# Side-chain changes in a nanobody designed against ZapA

A largely helical surface that mixes charged, polar and nonpolar side chains poses a chemical problem: a binder must shield nonpolar groups from water without stranding the charges beside them. The target here is the cell division protein ZapA from an Acidobacteriota bacterium, and the binder is a 122-residue nanobody.

Target sequence: MTKTRDADIVTVEVFGGQYPVRSNLNAAYVKRIAEYVDRKMHAAADQMRGGDTVRIAVLTALNIADEHFRLLDARASGSDARRLTLELEELIDSALDSPPPSAPKPPKPAQPA

Starting nanobody: QVQLQESGGGLVQPGGSLRLSCSASGSILNFRSMGWYRQALGKQRELVANITSLGGTKYIDSVKGRFTISRDNAKNMVYLQMNSLKPEDTAVYFCNADPGIVLADDPVGDYWGQGTQVTVSS

All structures and binding outcomes are computed, not measured. Each variant is built on and compared with the parent sequence, the best design up to that point. Changes are always in the nanobody, and numbering is sequential along each chain rather than by an antibody scheme.

## R32Q

The starting nanobody cannot be placed reliably on the target, so R32, in CDR1, has no known partners. With neutral glutamine here, the variant is predicted to be the weaker binder. Its position is also uncertain, leaving no structural explanation.

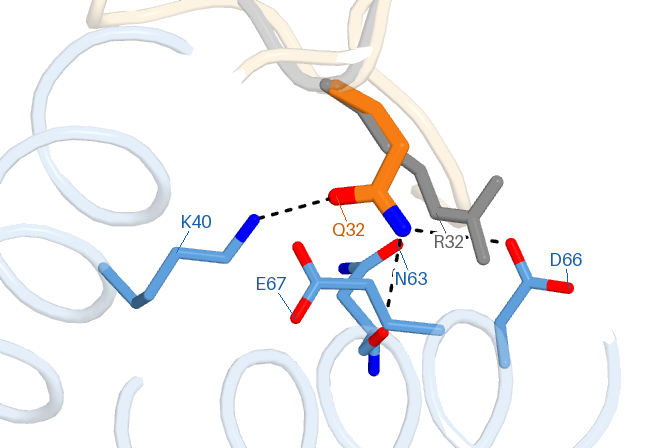
R32Q near target K40, N63, D66 and E67, with the old binder overlaid on the new pose, the old side chain gray, the new one orange and target residues blue. Only one of the repeated predictions is pictured each time, with dashes for its possible hydrogen bonds; the description keeps to bonds found in a majority of the models.

## I101T and V102I

These CDR3 changes make position 101 smaller and more polar and position 102 slightly larger. Neither original residue has established contacts. The pair is expected to weaken binding. The complex remains unresolved, and the two effects cannot be separated.

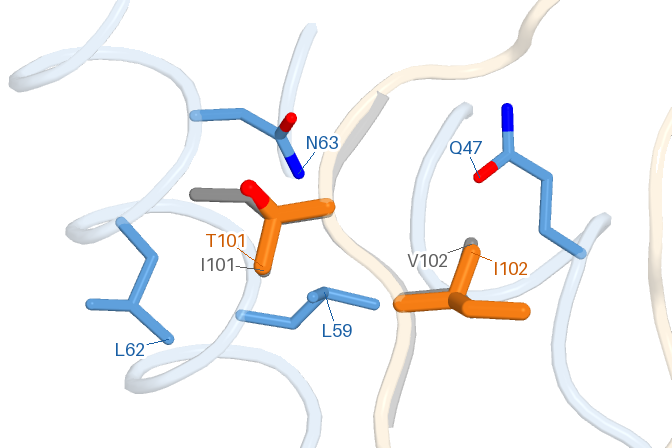
I101T and V102I with target Q47, L59, L62 and N63.

## R32Q and D106G

This variant removes a positive charge from CDR1 and a negative one from CDR3, neither with a known partner. The computed result is a loss in binding. No dependable pose emerges to show why. The parent's net charge is preserved, so restoring that balance appears insufficient to offset R32Q.

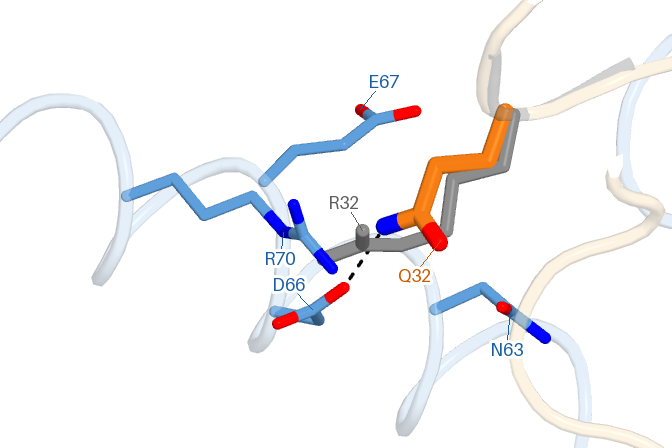
R32Q with target N63, D66, E67 and R70.

## R32Y

Tyrosine puts an aromatic ring in place of R32, whose surroundings are still undefined. If tested, the variant is predicted to come out behind the parent sequence. It too lacks a settled position on the target.

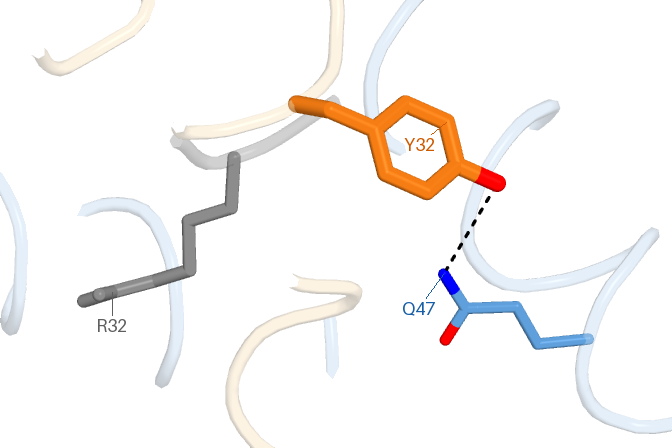
R32Y with target Q47.

## R32L

Leucine offers a purely nonpolar replacement for the same unplaced arginine. The variant is predicted to bind more weakly than the parent, again without a trustworthy pose. Polar, aromatic and aliphatic replacements all trail arginine in this background, for reasons the structures cannot establish.

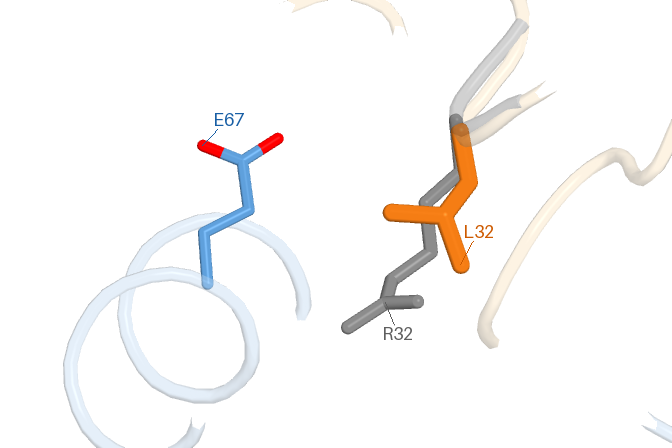
R32L with target E67.

## G100S and I101H

Two polar side chains replace a flexible glycine and a nonpolar isoleucine in CDR3, neither with assigned contacts. The changes are expected to leave binding about as it is. Because neither complex is well defined, this says little about what the positions prefer. The starting sequence remains the parent.

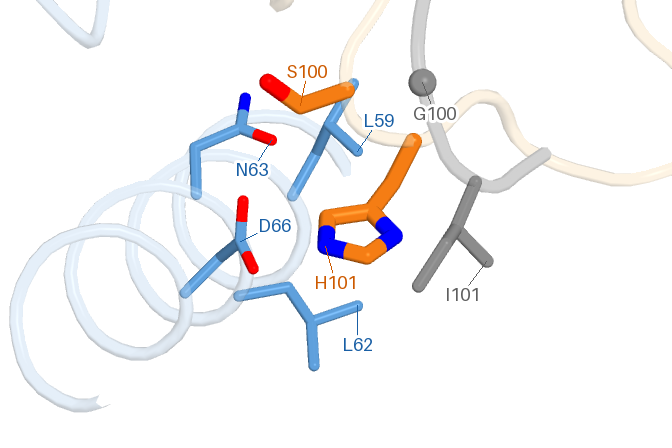
G100S and I101H with target L59, L62, N63 and D66.

## L103W

L103, also in CDR3 and without known partners, becomes the much larger tryptophan. The prediction is a large gain in binding, and the variant becomes the parent sequence.

A defined pose now appears, with W103 against target M48, R55, V58 and L59. The broad indole ring probably covers this mostly nonpolar patch more fully than leucine can, anchoring the loop. As the only change, L103W accounts for the gain.

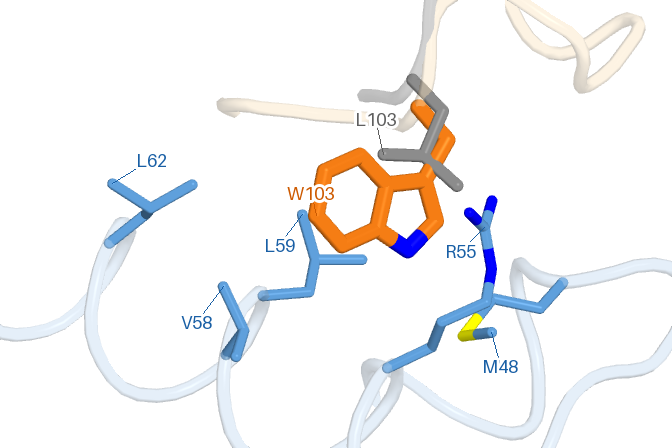
L103W with target M48, R55, V58, L59 and L62.

## R32I and T52L

Both changes introduce aliphatic side chains. In the parent, R32 forms a salt bridge with target D66 and a hydrogen bond through its backbone to target R70, but also lies against that arginine's like charge. T52, in CDR2, only grazes target R70. If tested, the variant is expected to come out level with the parent, which is retained.

The pose moves, placing I32 against target D66, E67 and R70, and L52 against target R70 and L71. Nanobody L29, S53 and L54 gain contacts with target R39, E67 and Y36, respectively. These additions and the relief of repulsion may offset the lost salt bridge.

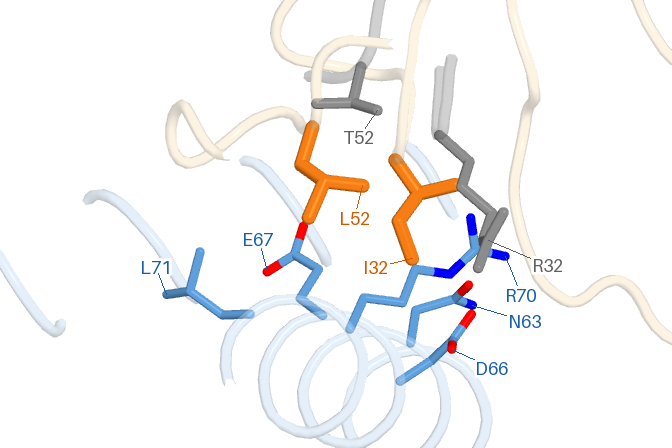
R32I and T52L with target N63, D66, E67, R70 and L71.

## S53D and V102I

S53, in CDR2, makes only marginal contact with target E67 and R70, as does V102 with target Q47 and L59. With aspartate and isoleucine in their places, the variant is predicted to be the stronger binder, and both changes are carried forward.

D53 forms a salt bridge with target R70, although it also approaches the negative target E67. I102 rests against target Q47. The new charge pair plausibly outweighs the repulsion, but neither change is isolated.

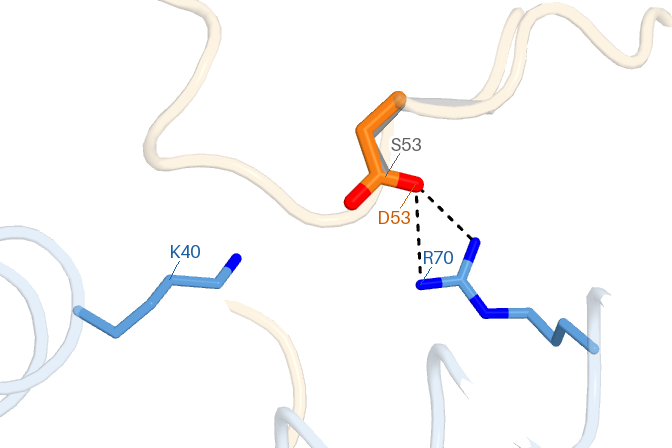
S53D with target K40 and R70.

## L29Y and L54V

The backbone of L29, in CDR1, hydrogen-bonds to target R39, while L54, in CDR2, lies against target R70 and L71. Enlarging the first to tyrosine and shortening the second to valine is expected to weaken binding.

In the altered pose, Y29 has no persistent contact, and V54 keeps target L71 but exchanges R70 for E67. Valine may be too short to cover the same surface, though the tyrosine could also contribute.

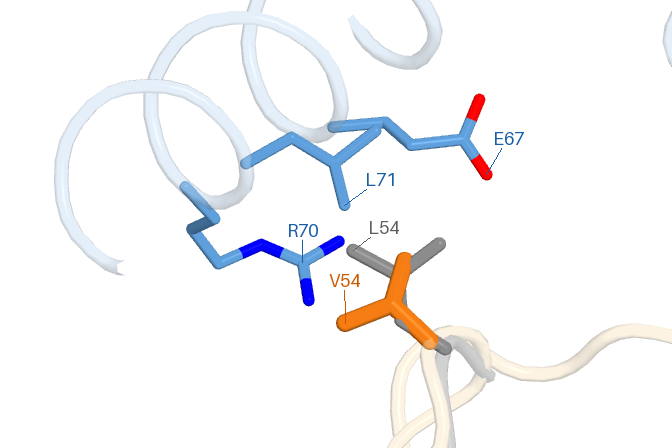
L54V with target E67, R70 and L71.

## P99T and W103Q

Two CDR3 residues become polar. P99 sits against target Q47. W103 contacts target M48, R55, V58, L59 and L62 and hydrogen-bonds to the backbone of R55. The computed outcome is a large loss in binding.

T99 still meets target Q47, but Q103 retains only M48 and L59. As the nanobody moves, the L54, I101 and D105 contacts with target R70, L59 and R55, respectively, disappear, while D53 gains a salt bridge with target K40. Loss of the ring is the likeliest cause, since glutamine is smaller and poorly suited to a nonpolar patch, but P99T may share responsibility.

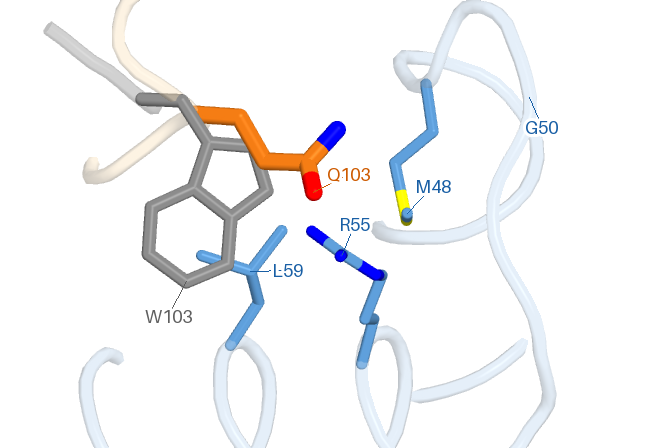
W103Q with target M48, G50, R55 and L59.

## D106P

D106 brushes target Q47, M48 and R49, and proline replaces its charge with a rigid ring. If tested, the variant is predicted to finish level with the parent sequence, so the change is not adopted.

The pose adjusts, P106 makes no lasting contact, and neighboring D105 loses its salt bridge with target R55. These interactions may contribute little, perhaps because water competes for exposed charges.

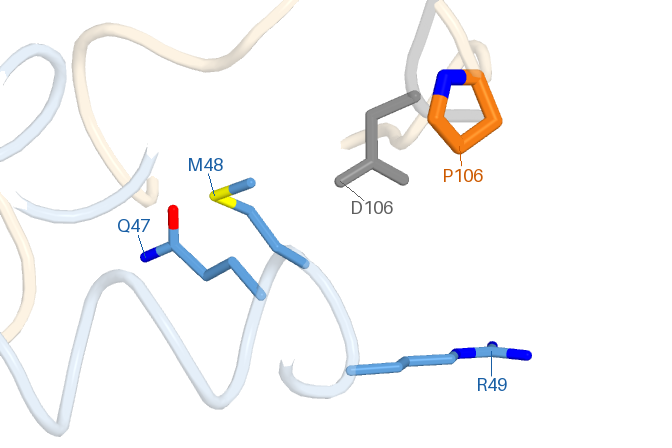
D106P with target Q47, M48 and R49.

## L54D and I101P

Aspartate replaces L54, which covers target R70 and L71. Proline replaces I101, which lies against target L59, L62 and N63 and hydrogen-bonds through its backbone to N63. The variant is predicted to be a much weaker binder than the parent.

The nanobody repositions, D54 loses steady contact, and P101 only skims target L59, N63 and D66. A carboxylate is a poor partner for leucine, while proline restricts the loop and lacks a backbone NH. Either change, or both, could explain the loss.

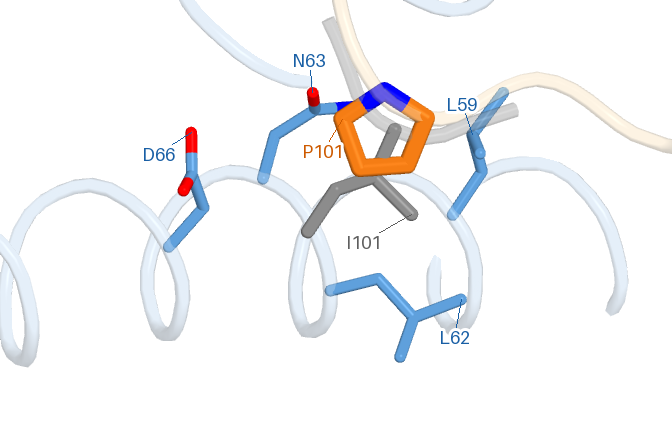
I101P with target L59, L62, N63 and D66.

## D53N and W103L

D53N neutralizes the residue that pairs with target R70 and lies near target E67. W103L restores the original leucine where tryptophan spans target M48, R55, V58, L59 and L62. Together they are expected to weaken binding greatly.

In a displaced pose, N53 hydrogen-bonds to target E67 and R70. L103 keeps target M48, R55 and L59 but loses V58, L62 and the hydrogen bond to the R55 backbone. Given the effect of L103W alone, its reversal probably dominates, suggesting that this patch needs size and shape as well as nonpolar character.

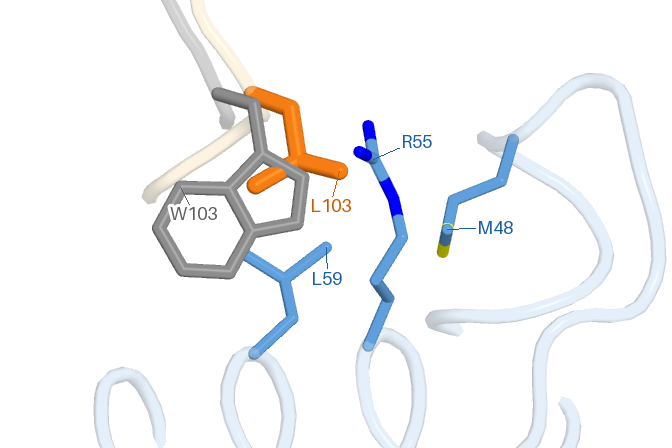
W103L with target M48, R55 and L59.

## P99F and I102V

P99 and I102 both rest against target Q47. The first becomes phenylalanine and the second returns to valine. The prediction is a gain in binding, and this variant becomes the parent sequence.

The pose changes, with F99 reaching target A43 and A44 as well as Q47, and nanobody Y111 also settling against Q47. V102 makes only slight contact with target L59. The small alanines probably leave room for a ring to lie against the helix. This points to P99F, although it is not tested alone.

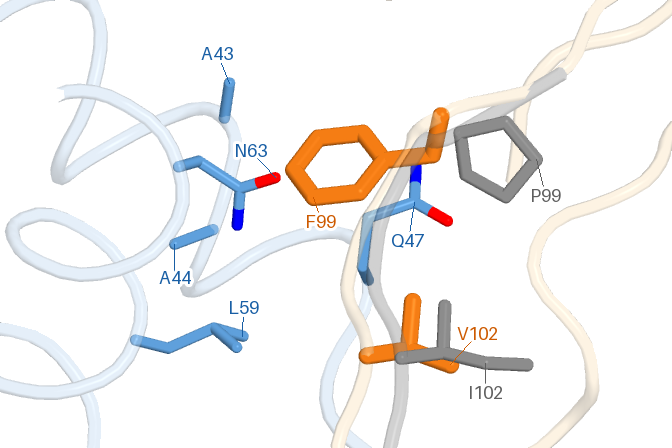
P99F and I102V with target A43, A44, Q47, L59 and N63.

## L29D and G55S

L29 hydrogen-bonds through its backbone to target R39, and nanobody G55, in CDR2, has no regular partner. If tested, the aspartate and serine variant is expected to come out level with the parent, which is kept.

Neither new residue holds a contact, and F99 slips off target A44 as the pose moves. D29 forms no salt bridge with target R39, and the lost hydrogen bond appears dispensable.

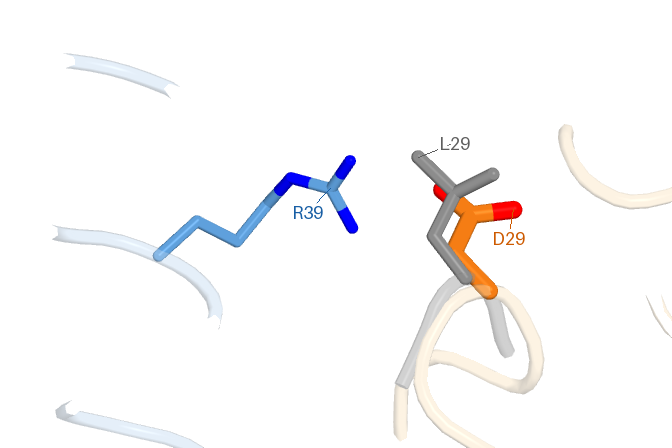
L29D with target R39.

## The best design and what the site favors

The best design carries S53D, P99F and L103W. It is predicted to bind far better than the starting nanobody, through a confidently modelled interface.

Final sequence: QVQLQESGGGLVQPGGSLRLSCSASGSILNFRSMGWYRQALGKQRELVANITDLGGTKYIDSVKGRFTISRDNAKNMVYLQMNSLKPEDTAVYFCNADFGIVWADDPVGDYWGQGTQVTVSS

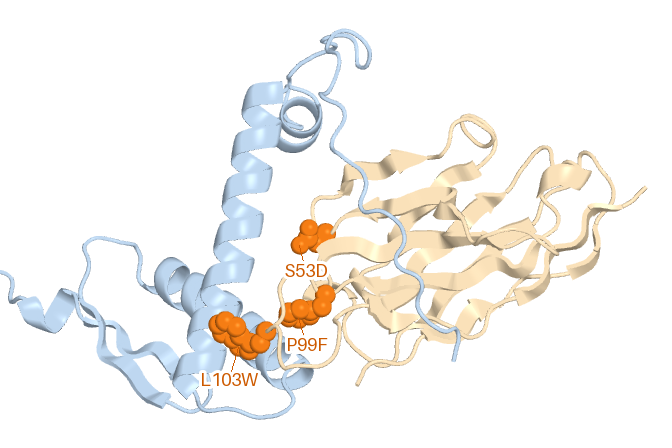
The whole final complex, with the target pale blue, the binder pale orange and side chains that differ from the start as orange spheres.

Above all, the predictions favor a large aromatic residue at nanobody position 103, where tryptophan covers target M48, R55, V58, L59 and L62. Isoleucine at 101 extends the nonpolar contact across target L59 and L62. With support only from paired changes, they also favor phenylalanine at 99 against target A43, A44 and Q47, aspartate at 53 opposite target R70, and leucine at 54 against target R70 and L71.

R32 pairs with target D66, although isoleucine is tolerated alongside T52L once W103 is present. Positions 29 and 106 appear more permissive, and position 102 shows no clear preference between valine and isoleucine. The predictions argue against a smaller or polar residue at 103 and, less certainly, against proline at 101 or a shorter or acidic side chain at 54.